# Mutating a minibinder against 6-carboxy-5,6,7,8-tetrahydropterin synthase

The target is the bacterial enzyme 6-carboxy-5,6,7,8-tetrahydropterin synthase. A 90-residue helical minibinder meets it at a histidine-rich patch of strands and loops.

Target sequence: MSLSTTSEIRVTRVVDFCAAHRYHSDALSEEENARLFGKCHRPHGHGHNYRLEVTVGGPVDPITGMVINLADLDRILREQVIDQLDHSFLNHDIDHFAAVVPTTENIVLWLVDMLEPVLGAIGVSLRHLRLHESDTLFAEVEL

Starting binder: GGFDEEMENSPAWKALPENLQEYIRKGYEYLIENAERLDEDPELMEDIADMFEEDIENGEIDEDEMDMIKFMLEKMMMKRFGVTSEELHR

In silico complex, binder last:
């Protein structure tokens, strides 16, 4: 058994998008929202330039030499991430975030739910997501 | 033409304070009048900041509000004219 037929190789693709959000919870009073979320609670919202690192895993196909066709991965990320999130006001444009506070953590969890079944359908596993909200702040999940 | 009816009915628009809505309307009118430059002149969106420079200096709007005005205008232009965010940001 060679390492190439039984070993998992991880491939990471990076995409960027811009989105706006506001932190607000209906479970909290207005005073509590303002105290907890501060400037993130302003009704007009504010934007971030997000950077998403998507890591998939699988064996290297012995015929093609690939874990995944990068054109297929790029199409999936365009359709599932860019087309939905780029220039979205998350609270208002994405149904999930009408009720769930669009924190970096919750965006990561939403992305897992969106990407995992699509990637699985083409024979690769989602292994890791890292979402940077800025150069100094990210949330991540290992799968 | 007129303002973007789909945007005016959206929750994102309705959440904005009226003064920001008016700035966005003014910026939209300018961009429509200069629409032929959208994919040729990457600095067209910077004209928006210049239009409202005095209002920023006077404190009528702050920098975060100006950022949201630009964000909303970019969103509207991308949808209306089929331009990419890269074309708007150059």

The site includes target Cys18 to Ala20, Arg42 to Gly47, Asp86 to Phe89, His92 and Asp93. Every structure and binding effect here is computed, not measured. Mutations are always in the binder, and each mutant is compared with the baseline, the best design so far.

## P11A

Binder Pro11, in helix 2, rests against target His92. Is P11A positive, negative or null for affinity?

Prediction: Positive, most likely.

Ala11 touches the same histidine, so the contacts do not explain the gain. Alanine may simply suit the helix better. P11A joins the baseline.

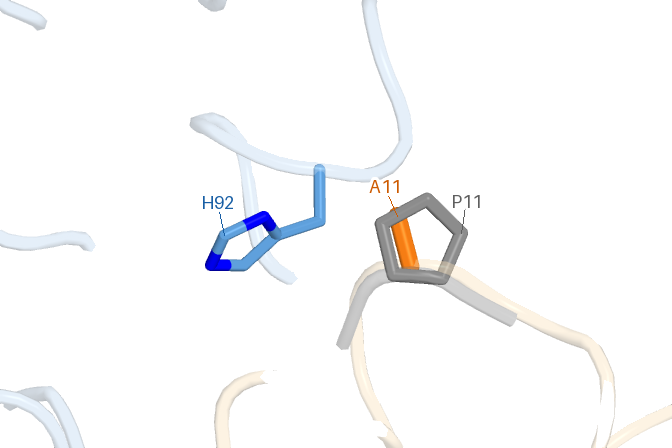
P11A beside target His92, with the old side chain gray, the new one orange and target residues blue. Each close-up shows one of several predicted models, with close polar atoms joined by dashes; some don't hold up in repeat predictions, and the text doesn't count them.

## D64Q

Binder Asp64, in helix 5, forms a salt bridge with target Arg42. What happens to binding with D64Q?

Prediction: Binding decreases sharply.

The mutant has no reliable modelled pose. Removing a charge beside Arg42 may be more than this particular baseline can absorb. Asp64 stays.

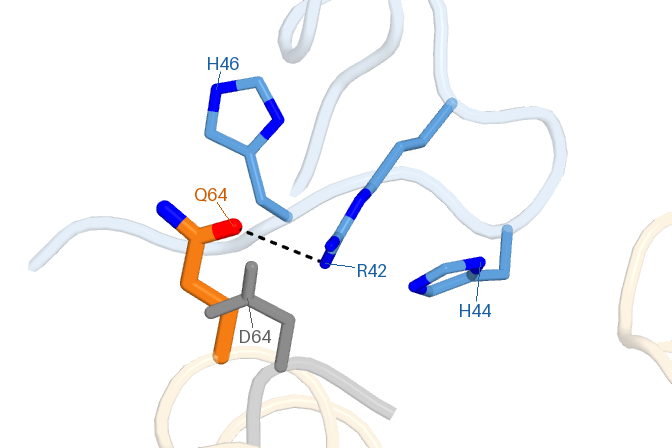
D64Q with target Arg42, His44 and His46.

## A15E + L16F + L20F

Binder Ala15, in helix 2, touches target His92, while loop residue Leu16 and helix 3 residue Leu20 lean on target His44. How should this triple mutant rank in binding?

Prediction: Above the baseline.

Glu15 forms a salt bridge with target Arg22, and both phenylalanines meet His44, whose ring may favor aromatic neighbors. Binder Ala11 loses His92, and binder Pro17 and Met68 lose His44. The gain cannot be assigned to one mutation here, and all three are carried forward.

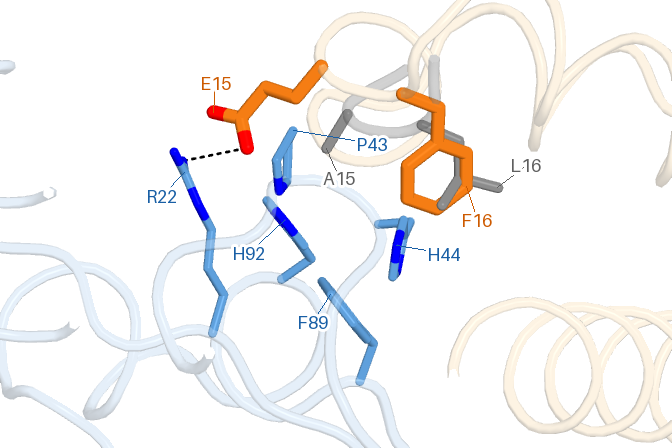
L16F and A15E with target Arg22, Pro43, His44, Phe89 and His92.

## K75Y

In helix 5, binder Lys75 hydrogen-bonds to the backbone of target His87 and pairs with target Asp93. Would binding be better or worse after K75Y?

Prediction: Much worse.

Tyr75 only grazes His87, although binder Glu74 gains packing there. A rigid, neutral ring probably cannot replace a flexible, charged side chain that serves two polar partners. Lys75 stays.

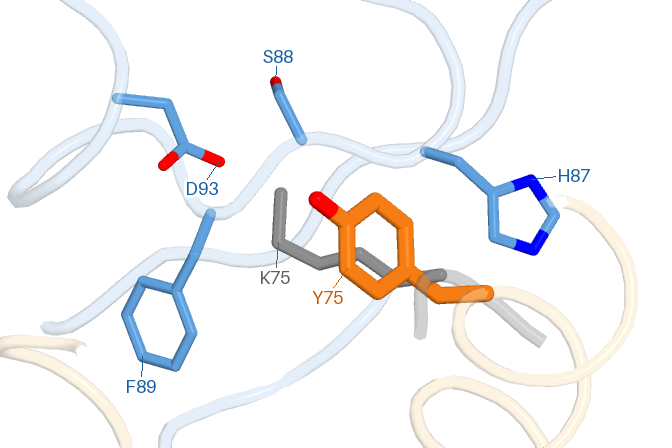
K75Y with target His87, Ser88, Phe89 and Asp93.

## F71M

Binder Phe71, in helix 5, nestles against target Cys18, Ala19, Ala20, His87 and Ser88. Is binding increased, decreased or unchanged by F71M?

Prediction: Greatly decreased.

Met71 keeps these partners except Ser88. Binder Lys75 loses its backbone hydrogen bond to His87, and binder Glu65 trades its salt bridge with target Arg42 for a hydrogen bond to target His44. A flexible chain probably fills this spot less well than a flat ring. Phe71 is retained.

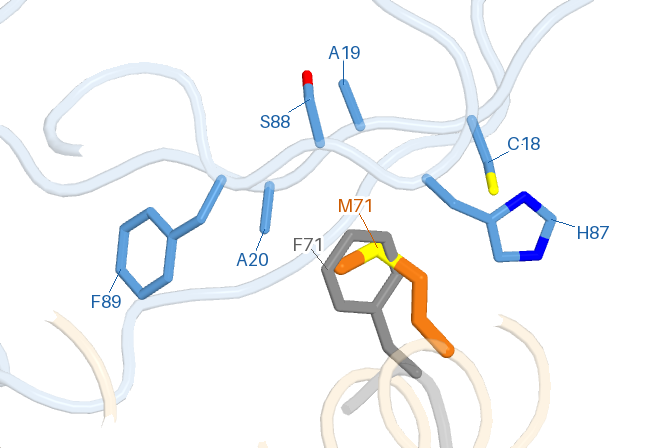
F71M with target Cys18 to Ala20 and His87 to Phe89.

## D62E

Binder Asp62, in a loop, makes a salt bridge with target Arg42. Would D62E make the complex more or less stable?

Prediction: About equally stable.

Glu62 keeps the bridge, while binder Glu65 loses its own to Arg42. Either acid seems adequate at position 62, and the baseline is unchanged.

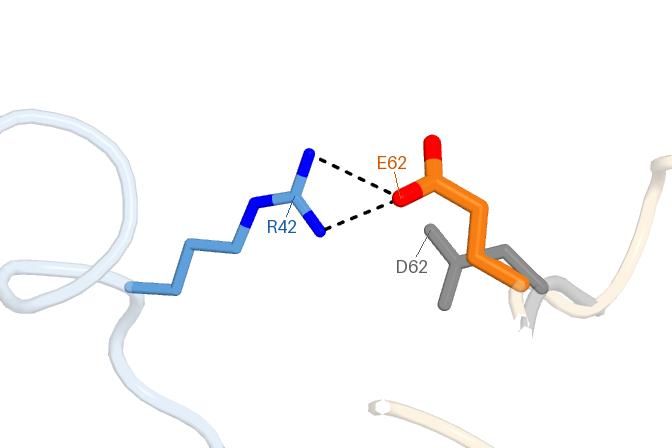
D62E beside target Arg42.

## F20S + F71M + E74L

Binder Phe20 touches target His44, and binder Phe71 lies against target Cys18 to Ala20, His87 and Ser88. Binder Glu74, in helix 5, hydrogen-bonds to His87. Is the combination positive, negative or null for affinity?

Prediction: Strongly negative, most likely.

No dependable pose emerges. Removing two rings and a hydrogen bond plausibly strips away too much interface. F71M is already damaging alone, so the cost of the other two is unknown. None is kept.

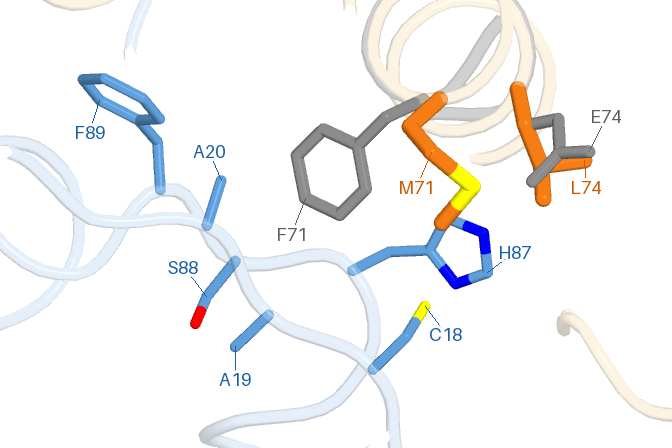
F71M and E74L, laid onto the earlier design's pose, with target Cys18 to Ala20 and His87 to Phe89.

## F71Y

Binder Phe71 contacts target Cys18 to Ala20, His87 and Ser88. What happens to binding when F71Y adds a hydroxyl to its ring?

Prediction: Binding decreases.

Tyr71 keeps that packing and adds hydrogen bonds to the backbones of target Ala20 and Ser88, but binder Lys75 loses its bond to the His87 backbone. The new bonds may not repay that loss and the cost of taking a hydroxyl out of water. Phe71 stays.

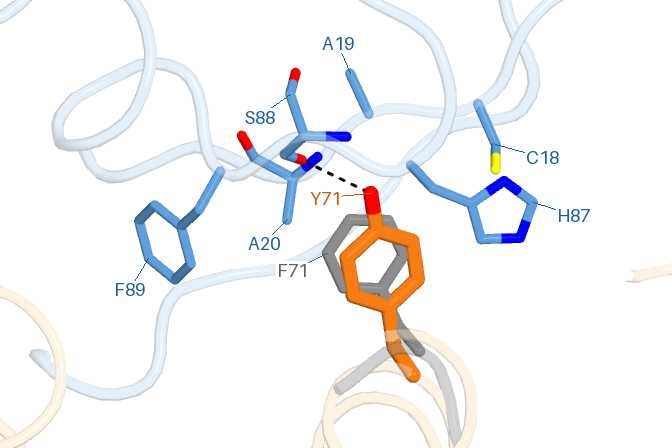
F71Y with target Cys18 to Ala20 and His87 to Phe89.

## P17Y

Binder Pro17, in a loop, sits against target Pro43. How should P17Y rank in binding?

Prediction: Far below the baseline.

The mutant cannot be placed on the target with confidence. Proline may shape the loop that carries binder Phe16, or tyrosine may be too bulky here. Pro17 remains.

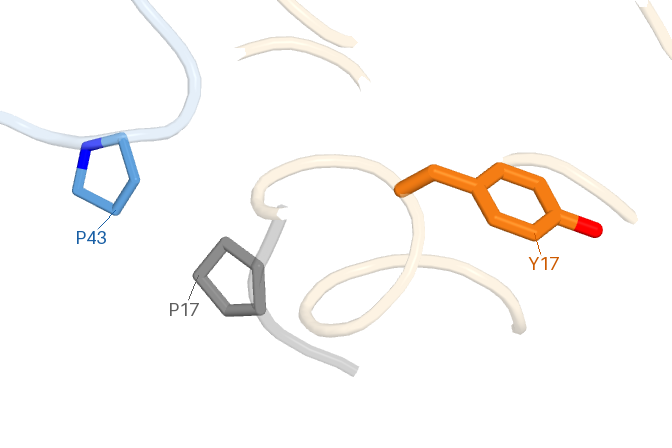
P17Y, laid onto the earlier design's pose, beside target Pro43.

## E15D

Binder Glu15 forms a salt bridge with target Arg22. Would binding be better or worse after E15D?

Prediction: Neither, it should be similar.

The shorter Asp15 only brushes target Arg22, Pro43 and His92, suggesting that the bridge contributes little. The baseline keeps Glu15.

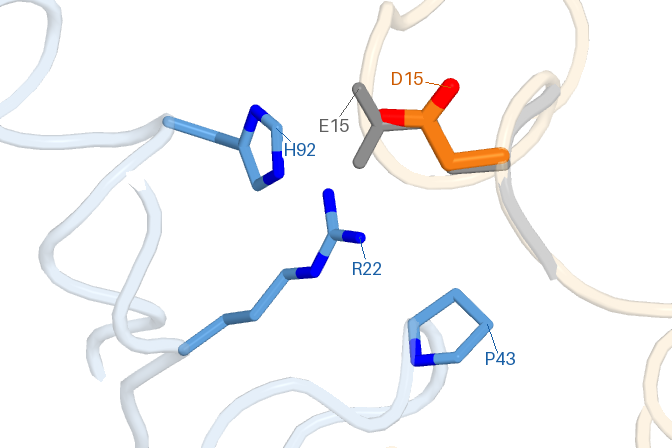
E15D with target Arg22, Pro43 and His92.

## E15A + P42D + M68F

Binder Glu15 pairs with target Arg22, and binder Pro42, in a loop, has no lasting target contact. Binder Met68, in helix 5, lies against target Ala20, Gly45, His46 and Phe89. Do these mutations leave binding increased, decreased or unchanged?

Prediction: Greatly decreased.

Ala15 hardly reaches target Arg22 and Pro43, Asp42 finds no steady partner, and Phe68 exchanges target His46 for His44. Binder Ser10 takes over from Ala12 on target His92, binder Met72 and Lys75 gain Phe89, and Lys75 loses its backbone bond to target His87. The larger Phe68 may shift the interface, but its effect is not isolated. All three are dropped.

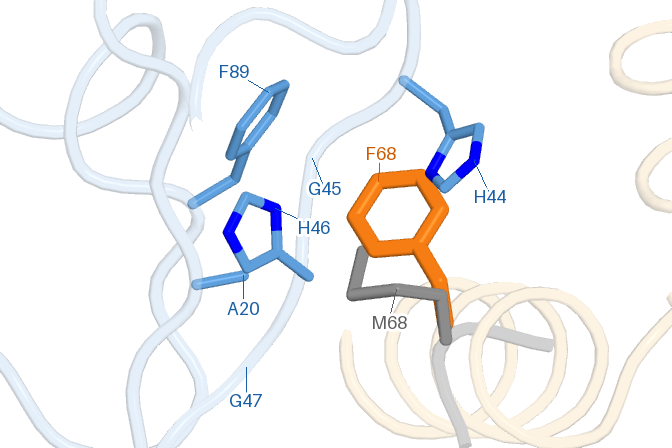
M68F with target Ala20, His44 to Gly47 and Phe89.

## F20I

Binder Phe20 rests on target His44. Would F20I make the complex more or less stable?

Prediction: Less stable.

Ile20 has no persistent target contact, though binder Glu65 gains packing against target Arg42. The shorter, branched side chain probably cannot reach His44. Phe20 stays.

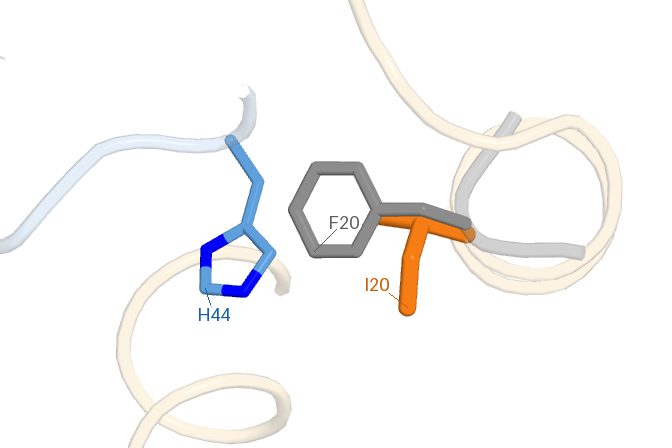
F20I beside target His44.

## E65R + F71Y + M78V

In helix 5, binder Glu65 pairs with target Arg42 and touches His44. Binder Phe71 meets target Cys18 to Ala20, His87 and Ser88, and binder Met78 leans on His87. Is this combination positive, negative or null for affinity?

Prediction: Strongly negative, most likely.

There is no trustworthy pose to inspect. Arg65 may repel Arg42, and Val78 may fall short of His87, adding to the cost F71Y shows alone. The baseline stands.

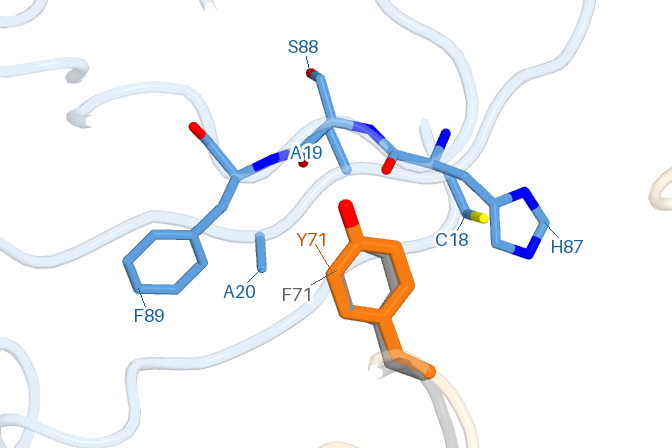
F71Y, laid onto the earlier design's pose, with target Cys18 to Ala20 and His87 to Phe89.

## M77F

Binder Met77, in helix 5, makes no consistent contact with the target. What happens to binding with M77F?

Prediction: Binding stays about the same.

Phe77 finds no steady partner either, which probably explains why the added ring brings no benefit. Met77 is retained.

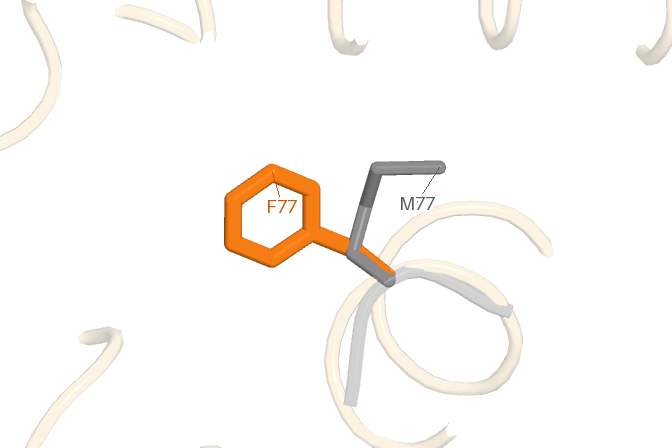
M77F, with no target residue close enough to draw.

## A12L

Binder Ala12, in helix 2, touches target His92. How should A12L rank in binding?

Prediction: Above the baseline.

Leu12 reaches target Phe89 as well as His92. Binder Glu15 and Glu65 lose their salt bridges to target Arg22 and Arg42, respectively, but the added nonpolar packing appears to outweigh this. A12L joins the baseline.

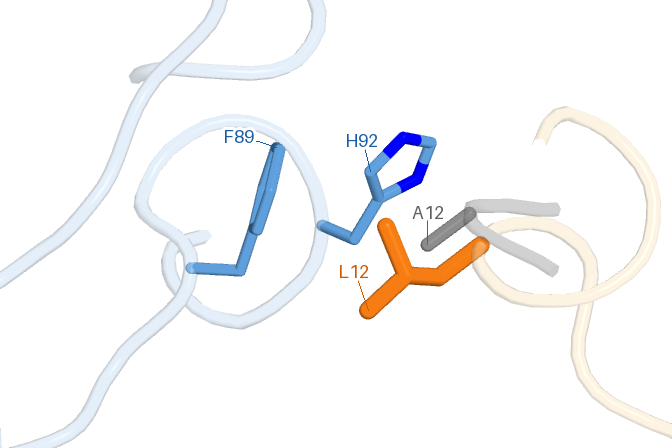
A12L with target Phe89 and His92.

## D64Q

In the current baseline, binder Asp64 still pairs with target Arg42. Would binding be better or worse after D64Q here?

Prediction: Neither, it should be similar.

Gln64 hydrogen-bonds to Arg42 and lies against target Arg42, His44 and His46. The same mutation is very costly in the earlier baseline, so the packing acquired since may make this charge dispensable. With no clear gain, Asp64 stays.

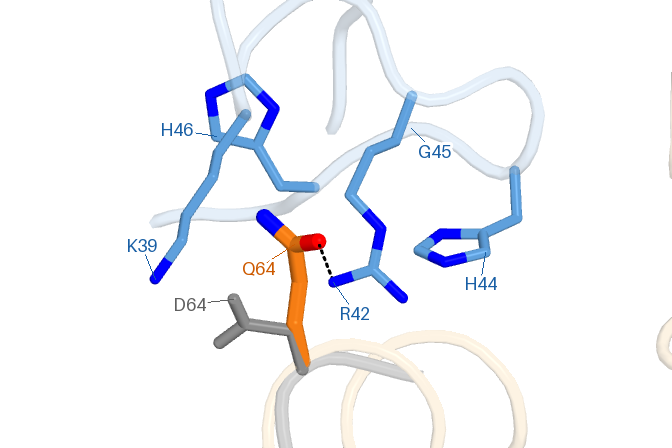
D64Q with target Lys39, Arg42 and His44 to His46.

## L12F + F16L + P17D

Binder Leu12 touches target Phe89 and His92, binder Phe16 touches target His44 and Phe89, and binder Pro17 touches target Pro43. Do these mutations leave binding increased, decreased or unchanged?

Prediction: Greatly decreased.

Phe12 adds His44 to its partners, Leu16 swaps Phe89 for Pro43, and Asp17 has no stable contact. Binder Glu15 and Glu65 regain their bridges to target Arg22 and Arg42. Losing proline may again be costly, as P17Y suggests, but the three effects cannot be separated. None is carried forward.

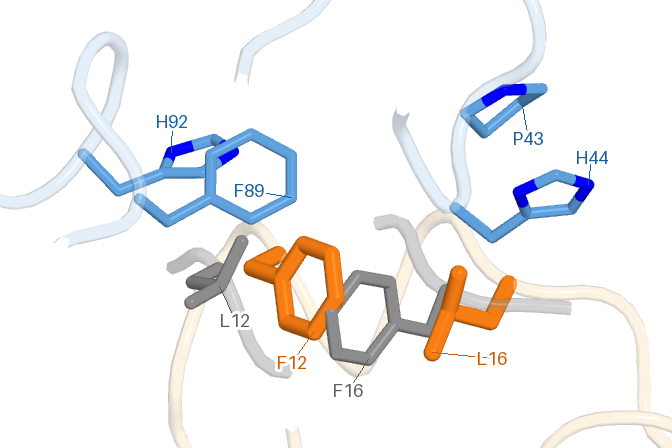
L12F and F16L with target Pro43, His44, Phe89 and His92.

## E65V

Binder Glu65 now rests on target His44 without a salt bridge. Would E65V make the complex more or less stable?

Prediction: About equally stable.

Val65 also rests on His44, so this baseline apparently needs no negative charge at that position. Glu65 is kept.

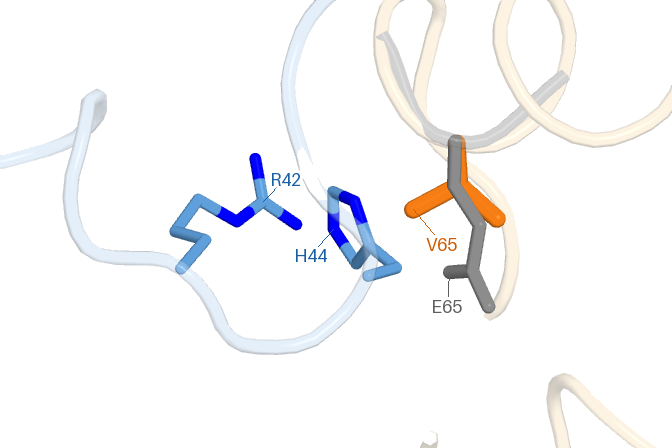
E65V with target Arg42 and His44.

## P11A + A12L + A15E + L16F + L20F

The best design carries these five mutations. It is predicted to bind far better than the starting binder, and its interface is modelled with confidence.

Final binder: GGFDEEMENSALWKEFPENFQEYIRKGYEYLIENAERLDEDPELMEDIADMFEEDIENGEIDEDEMDMIKFMLEKMMMKRFGVTSEELHR

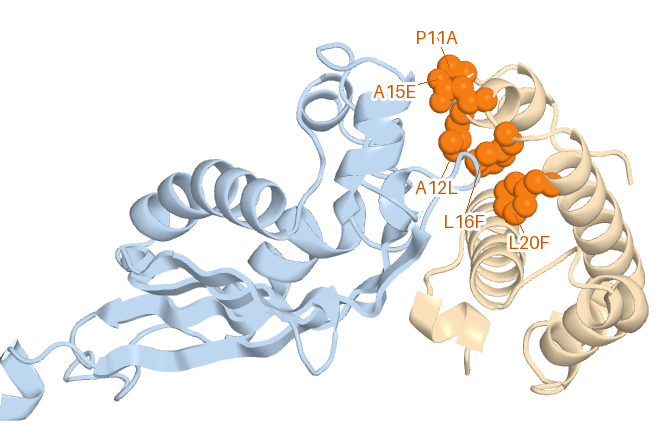
The final complex, with the target pale blue, the binder pale orange and side chains that differ from the start as orange spheres.

## What this target wants from a binder

In binder helix 5, the predictions favor phenylalanine at 71, against target Cys18 to Ala20, His87 and Ser88, and lysine at 75, reaching target Asp93 and the His87 backbone. Every mutant seen to lose that backbone bond ranks lower. Binder Met68, Glu74 and Met78 are sensible to keep, although each is changed only in combinations.

Across binder helices 2 and 3 and their connecting loop, the predictions favor alanine over proline at 11 and leucine at 12, spanning target Phe89 and His92. They also favor proline at 17 on target Pro43 and phenylalanines at 16 and 20 on target His44, with the clearer evidence at 20.

Acidic residues suit target Arg42, but with latitude: either acid serves at binder position 62, and the best design tolerates a neutral residue at 64 or 65. Binder positions 15 and 77 also appear forgiving. The predictions argue against methionine or tyrosine at 71, tyrosine at 17 or 75, and isoleucine at 20.